# Shaping a nanobody against a DUF721 domain-containing protein

The starting design is a 125-residue nanobody that sits against a largely helical face of its target, a DUF721 domain-containing protein from Bacteroidota. All structures and binding effects here, however plausible, are computed rather than measured.

Target sequence: MKFNLEEFKRSSDNQPLKEVMERMFHVYRLESKLQEVDLIEAWPKLMGPAVAHRTQKIFLKGSVLHVQIDSSVAREELAKGKQIIIDRLNTYAGKTLISDLWFS

Starting nanobody: QVQLQESGGGLVQAGGSLRLSCAASGRTSLINTMGWFRQAPGKEREFVAAITLSGGSTKYVDSVKGRFTISRDNSKNTVYLEMNSLKPEDTAVYYCGAQFFSFGGLVPPEDYHYWGQGTQVTVSS

A model of the two together, with the target as the first chain:
Amino acid sequence: MKFNLEEFKRSSDNQPLKEVMERMFHVYRLESKLQEVDLIEAWPKLMGPAVAHRTQKIFLKGSVLHVQIDSSVAREELAKGKQIIIDRLNTYAGKTLISDLWFS
Amino acid sequence: QVQLQESGGGLVQAGGSLRLSCAASGRTSLINTMGWFRQAPGKEREFVAAITLSGGSTKYVDSVKGRFTISRDNSKNTVYLEMNSLKPEDTAVYYCGAQFFSFGGLVPPEDYHYWGQGTQVTVSS
């Protein structure tokens, strides 16, 4: 009489899948963080010292790059050139990493 | 999205004159400043002159002050560099650059976001 075989099968099936999923999520989060750091470090080179000087904070949330700018005039001008900036950033990244910019 | 095209380069004797032109096309409403840089063989690109398109403010490198004049025609999205009293050390490829933002520094090439292909200026002694 087989007992516990069904419990053993379910237990075994769930543990390997959970471990694989946890490792995959960890790798994905690490890769995403590295892409964010690389982009942020490149921001001064890609935009020039004048823009970099006015940049107070910059971070990636999803596919949207958030950039805090210390001047309302600079924010307005950057927003008008938003697509040019997105194209420059994605060319640097080698893929479509950024879908939008949020200037605050 | 913005294209810059230089013209007017050539060969001229020392003491002579040339007029360079840089025509901008594409999304030119975003351009706030245009400038001229030059690069001699084996050297880095150096600032020559710049003009803001809104206020017409200009800046020149000291070695060209009094000899070169930058001007603009906003209706044609074109800037000009009148080069007088040319010297052999003015020999270089001259590049036009454009800034999209009004707050950029006029001198650093890193604040210029689009560049032309360049036009050769050769000043013979």

Residues are numbered sequentially along each chain, not by an antibody scheme. The binder's CDR3 loop makes most of the contacts. Its Phe101 rests against target Met47, Val51 and Leu78, and its Phe103 against Ala50, Val51, Arg54, Ala74 and Leu78. Hydrogen bonds join binder Ser102 to target Glu77, binder Asp111 to target Ala50, and binder His113 to target Met47 and Arg88. The binder's Gln1, Leu30, Phe100 and Tyr114 gather around target Ile84, and Gln1 also hydrogen-bonds to target Asp87.

Each variant is made from the best design so far and compared with it.

## Around target Pro49 and Ile84

Q: Binder Asp111 lies against target Pro49 and hydrogen-bonds to the backbone of Ala50. Does Asp111Val reduce binding?

A: Yes, it reduces predicted binding, so Asp111 stays. The variant cannot be placed reliably on the target. Ala50 sits near the start of a helix, where exposed backbone NH groups welcome an acceptor such as aspartate. Valine's inability to fill that role probably explains the loss.

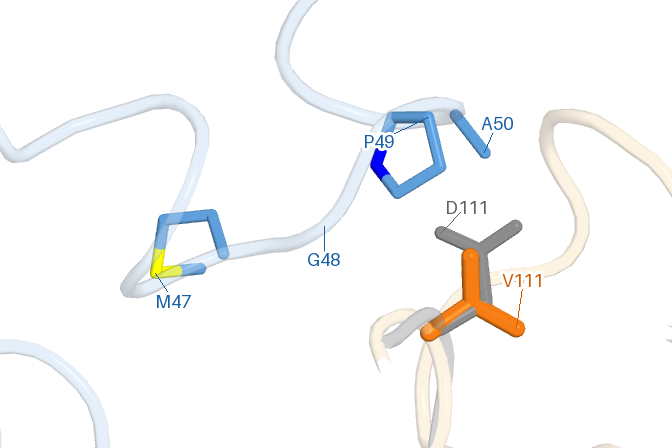
Asp111Val laid onto the earlier pose by target Met47, Gly48, Pro49 and Ala50, with the old side chain gray, the new one orange and target residues blue. These views use one predicted model apiece and draw its polar contacts as dashes; the description keeps to bonds found in a majority of the models.

Q: Binder Gly105, in CDR3, only grazes target Ala50. Does the Gly105Val variant bind more tightly or more loosely than the starting design?

A: More loosely, by prediction, and the change is dropped. No dependable pose emerges. Glycine allows backbone angles that branched valine resists, so the cost may lie in the shape of the loop.

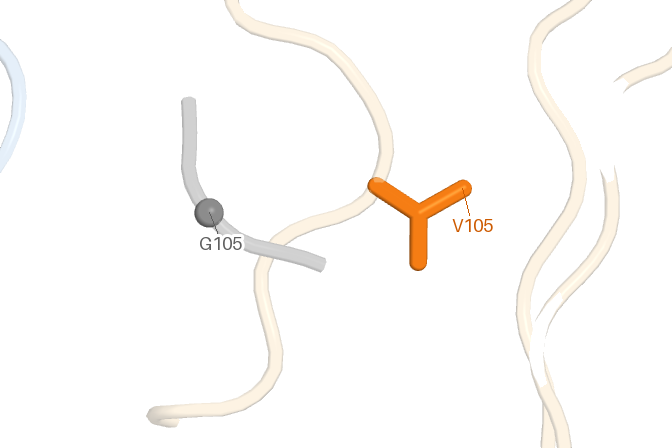
Gly105Val laid onto the earlier pose, with no target residue near enough to draw.

Q: Binder Leu30 in CDR1 and Phe100 in CDR3 both lean on target Ile84. Is binding worse or better with Leu30Phe+Phe100Tyr?

A: Predicted binding is worse, and neither change is kept. The variant's position on the target is uncertain. A bulkier ring or an added hydroxyl might fit poorly around nonpolar Ile84, but the two effects cannot be separated.

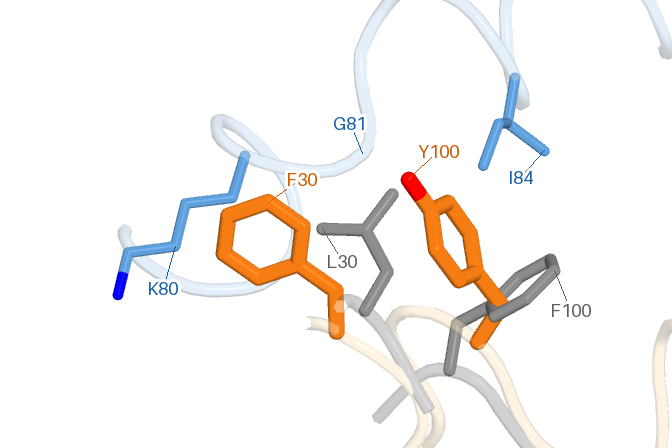
Leu30Phe+Phe100Tyr laid onto the earlier pose beside target Lys80, Gly81 and Ile84.

Q: Binder Pro108, in CDR3, just brushes target Pro49. Is Pro108Val an upgrade for binding?

A: Yes, it is a predicted upgrade, and this variant becomes the best design so far. Val108 touches Pro49 just as lightly, so the contacts do not explain the gain. Removing proline's backbone constraint may let the loop settle more comfortably.

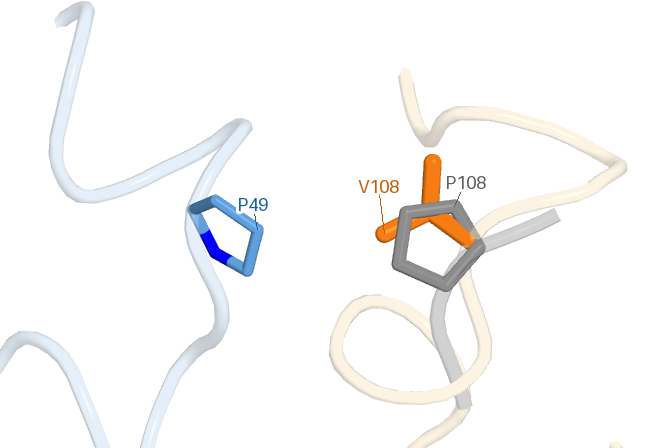
Pro108Val next to target Pro49.

Q: Binder Phe100 now rests against target Ile84 and Ile85. Is Phe100Ser an upgrade over the best design so far?

A: No, it is a large downgrade in computed binding, so Phe100 remains. The variant finds no convincing placement. A small, polar serine probably cannot replace the cover that an aromatic ring gives these isoleucines.

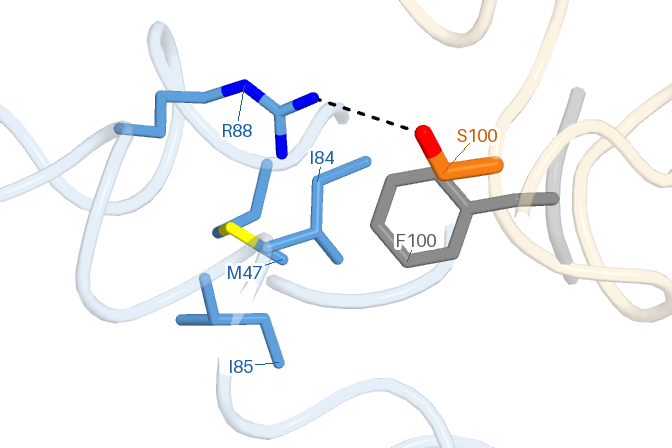
Phe100Ser with target Met47, Ile84, Ile85 and Arg88.

## CDR3 across the target's helices

Q: Binder Phe103 contacts target Ala50, Val51, Arg54, Ala74 and Glu77. Binder His113 hydrogen-bonds to the backbone of target Met47 and, through its own backbone, to Arg88. Does Phe103Leu+His113Tyr reduce binding?

A: No, it increases predicted binding, and both changes are carried forward with Val108. Leu103 covers a smaller patch of the target: Ala50, Val51 and Ala74. Tyr113 keeps histidine's hydrogen bonds and adds packing against Met47, Ile84 and Arg88.

Elsewhere, binder Arg27 gains a salt bridge to target Asp87. Binder Phe101 gains target Gly81 and Ile85 while leaving Val51, and binder Phe100 loses Ile85. Tyrosine's larger ring may fill its space better, or leucine may let the binder reseat, but neither change is tested alone, so the credit belongs to the pair.

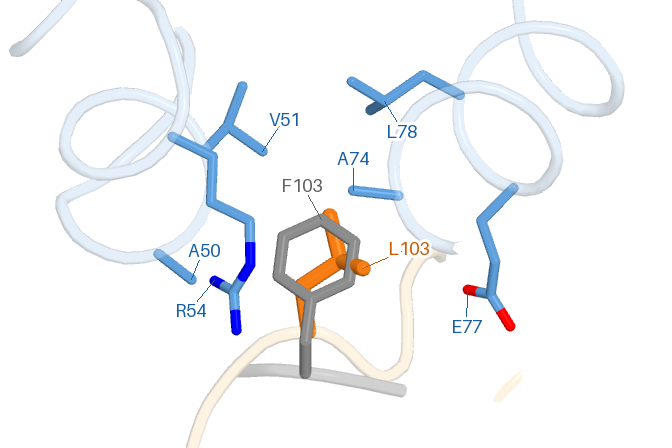
Phe103Leu among target Ala50, Val51, Arg54, Ala74, Glu77 and Leu78.

Q: Binder Glu110 sits against target Pro49. Does the Glu110Phe variant hold the target more tightly or more loosely than the best design so far?

A: Far more loosely, according to the prediction, so Glu110 is retained. There is no trustworthy pose from which to read new contacts. Aromatic rings often stack well on proline, but this one may crowd the loop or occupy a spot better suited to a charged, water-loving group.

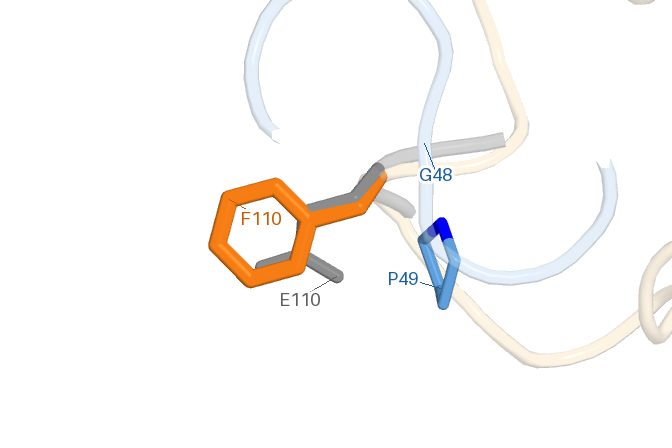
Glu110Phe laid onto the earlier pose near target Gly48 and Pro49.

Q: Binder Tyr114 now makes only glancing contact with target Ile84. Is binding worse or better with Tyr114Lys?

A: Modelled binding is much worse, and the tyrosine stays. Lys114 has no stable contact with the target, and the salt bridge from binder Arg27 to target Asp87 disappears. Tyrosine may brace neighbouring binder residues, which would make it more important than its direct contact suggests.

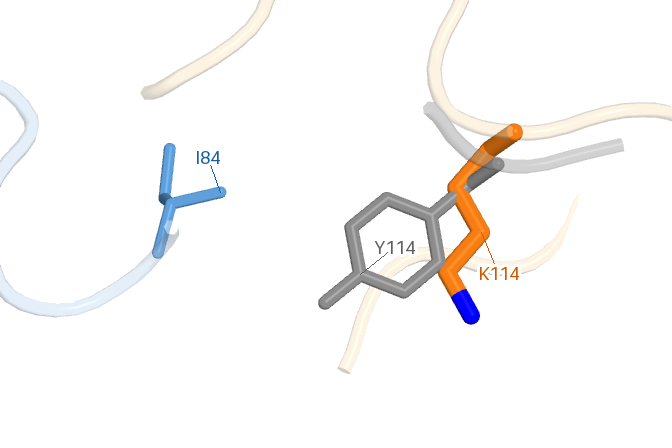
Tyr114Lys beside target Ile84.

Q: Binder Leu103 nestles against target Ala50, Val51 and Ala74. After Leu103Asp, does binding go down?

A: Yes, predicted binding goes down sharply, and the change is discarded. The variant has no well-defined pose. Aspartate is close to leucine in shape, so the likely problem is the cost of burying its charge against nonpolar side chains.

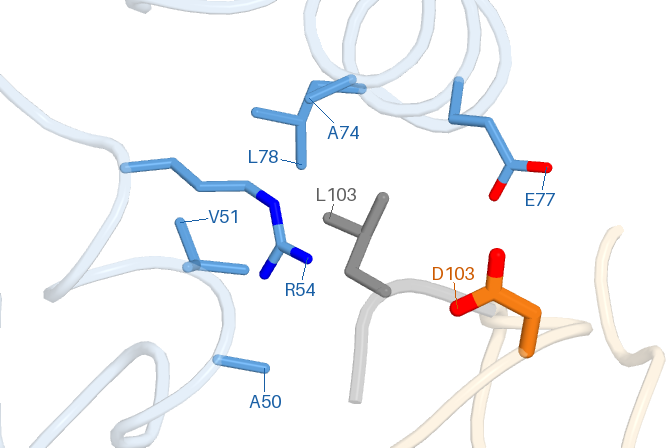
Leu103Asp laid onto the earlier pose among target Ala50, Val51, Arg54, Ala74, Glu77 and Leu78.

Q: Leu103Ala trims the same binder leucine, on target Ala50, Val51 and Ala74, to a methyl group. Is it an upgrade?

A: No, it is a steep predicted downgrade, so Leu103 is kept. Ala103 merely skims target Ala50, Arg54 and Glu77. Binder Phe100 shifts from target Ile84 to Ile85, binder Phe101 trades target Gly81 for Ala50 and Val51, and binder Arg27 loses its salt bridge. Being nonpolar is apparently not enough: position 103 also seems to need the bulk to reach its patch.

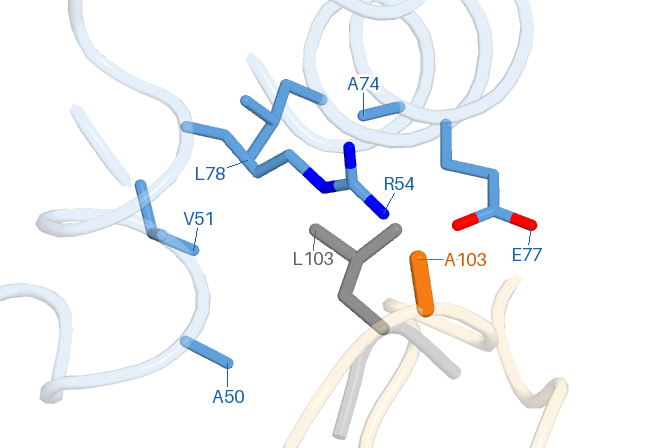
Leu103Ala with target Ala50, Val51, Arg54, Ala74, Glu77 and Leu78.

## CDR1 beside target Ile84

Q: Binder Leu30 presses against target Ile84. Does Leu30Ile reduce binding?

A: Yes, it greatly reduces computed binding, and Leu30 stays. Ile30 still meets Ile84, but nearby binder Arg27 no longer forms its salt bridge with target Asp87. Isoleucine branches closer to the backbone than leucine does, which may nudge CDR1 out of position even though the size is unchanged.

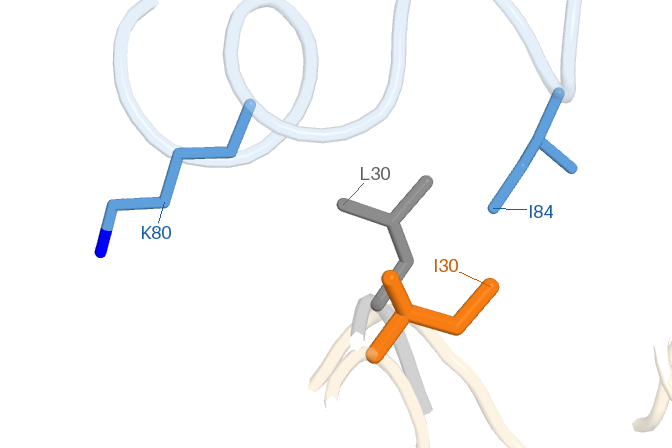
Leu30Ile near target Lys80 and Ile84.

## CDR3 between target Pro49 and Glu77

Q: Binder Asp111 still touches target Pro49 and hydrogen-bonds to the Ala50 backbone. Does the Asp111Ser variant bind more tightly or more loosely than the best design so far?

A: It is expected to bind much more loosely and is set aside. Its placement is unresolved. Serine can form hydrogen bonds, but it is shorter and uncharged. Together with the valine result, this suggests that aspartate's reach or charge matters.

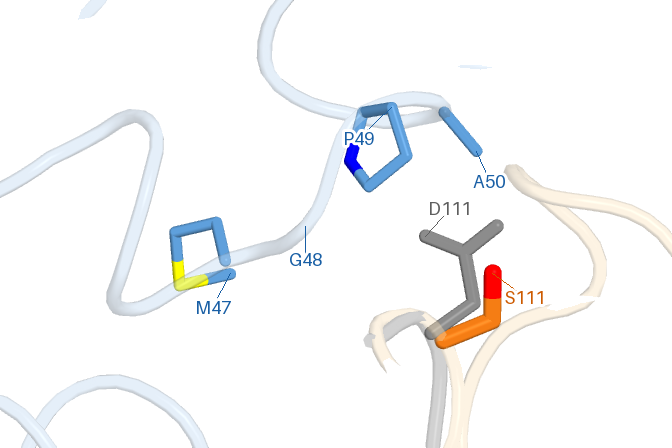
Asp111Ser laid onto the earlier pose by target Met47, Gly48, Pro49 and Ala50.

Q: Binder Phe101 lies along a target helix, on Glu77, Leu78, Gly81 and Ile85. Is binding worse or better with Phe101Trp?

A: Far worse in the prediction, so Phe101 remains. No reliable pose is found. Target Gly81 has no side chain and probably leaves a hollow that fits a phenyl ring but not tryptophan's larger double ring.

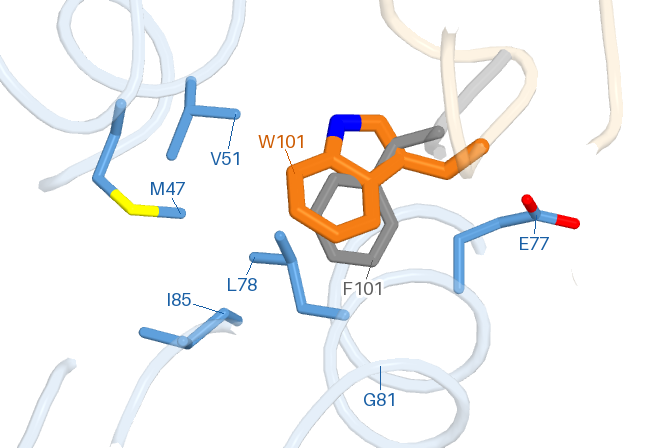
Phe101Trp among target Met47, Val51, Glu77, Leu78, Gly81 and Ile85.

Q: Binder Ser102 hydrogen-bonds to target Glu77 through both its backbone and its side chain. After Ser102Asp, does binding go down?

A: No, predicted binding goes up instead, making this variant the best design so far. Asp102 keeps only the backbone bond to Glu77, while binder Leu103 gains contact with target Arg54. These contacts do not fully explain why an acid helps beside another acid. The aspartate may adjust the loop's shape or benefit from Arg54's positive charge, although no salt bridge between them is seen.

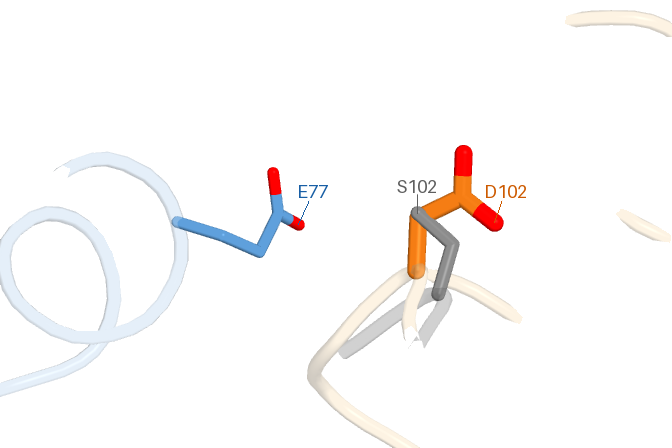
Ser102Asp beside target Glu77.

Q: Binder Asp111 now fits against both target Pro49 and Ala50, keeping its bond to the Ala50 backbone. Is Asp111Glu an upgrade?

A: No, it is a major downgrade in modelled binding, and Asp111 is retained. The variant cannot be positioned with confidence. Glutamate keeps the charge but adds a methylene group. Since valine and serine also lose ground, the site appears to need a carboxylate at just aspartate's length.

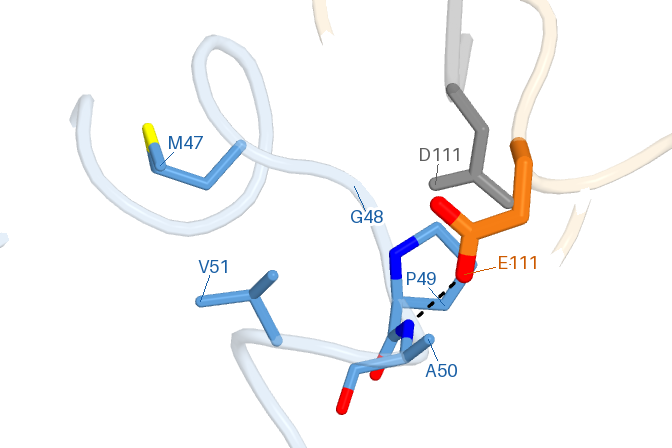
Asp111Glu with target Met47, Gly48, Pro49, Ala50 and Val51.

Q: With Asp102 in place, binder Glu110 only lightly touches target Met47, Gly48 and Pro49. Does Glu110Phe reduce binding in this setting?

A: Yes, it again reduces predicted binding severely, so Glu110 stays. Once more there is no clear pose. Such faint contacts do not account for the loss, which may instead reflect a role for glutamate in the loop's shape or hydration.

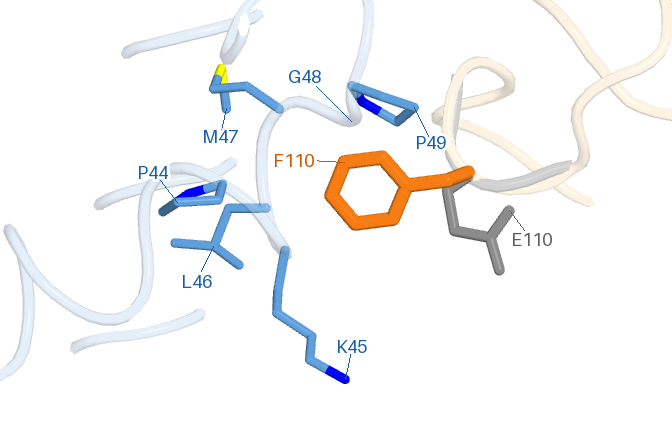
Glu110Phe laid onto the earlier pose along target Pro44 through Pro49.

## The interface as a whole

The best design overall carries Ser102Asp+Phe103Leu+Pro108Val+His113Tyr. It is predicted to bind far better than the starting design, with moderate confidence in the modelled interface.

Final nanobody: QVQLQESGGGLVQAGGSLRLSCAASGRTSLINTMGWFRQAPGKEREFVAAITLSGGSTKYVDSVKGRFTISRDNSKNTVYLEMNSLKPEDTAVYYCGAQFFDLGGLVVPEDYYYWGQGTQVTVSS

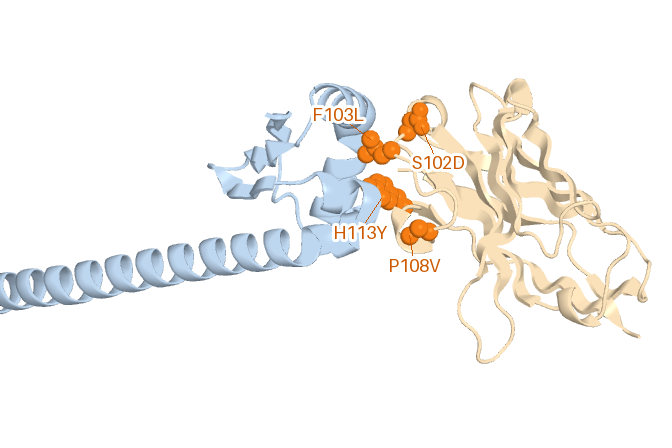
The final complex, with the target pale blue, the binder pale orange and the side chains that differ from the start as orange spheres.

The predictions favor a binder that covers this target's helices with closely sized nonpolar side chains. Binder Phe101 lies over target Leu78, Gly81 and Ile85, and binder Leu103 meets target Arg54, Ala74 and Glu77. The binder's Leu30, Phe100 and Tyr113 surround target Ile84. Leu103 and Tyr113 improve on the starting residues as a pair.

The favored polar anchors are binder Asp111 on the backbone of target Ala50, binder Tyr113 bonded to target Met47 and Arg88, and the backbone of binder Asp102 on target Glu77. Binder Arg27's salt bridge to target Asp87 also looks worth preserving, since several weaker variants lose it, though Arg27 itself is never changed. At the binder's margins, the predictions prefer valine at 108, which ends up against target Pro49, and keeping Gly105, Glu110 and Tyr114.

They argue against shortening, lengthening or neutralizing Asp111, placing an acid or a tiny side chain at 103, shrinking Phe100 to serine, and enlarging Phe101. Even a swap as conservative as leucine to isoleucine at binder position 30 carries a large predicted cost.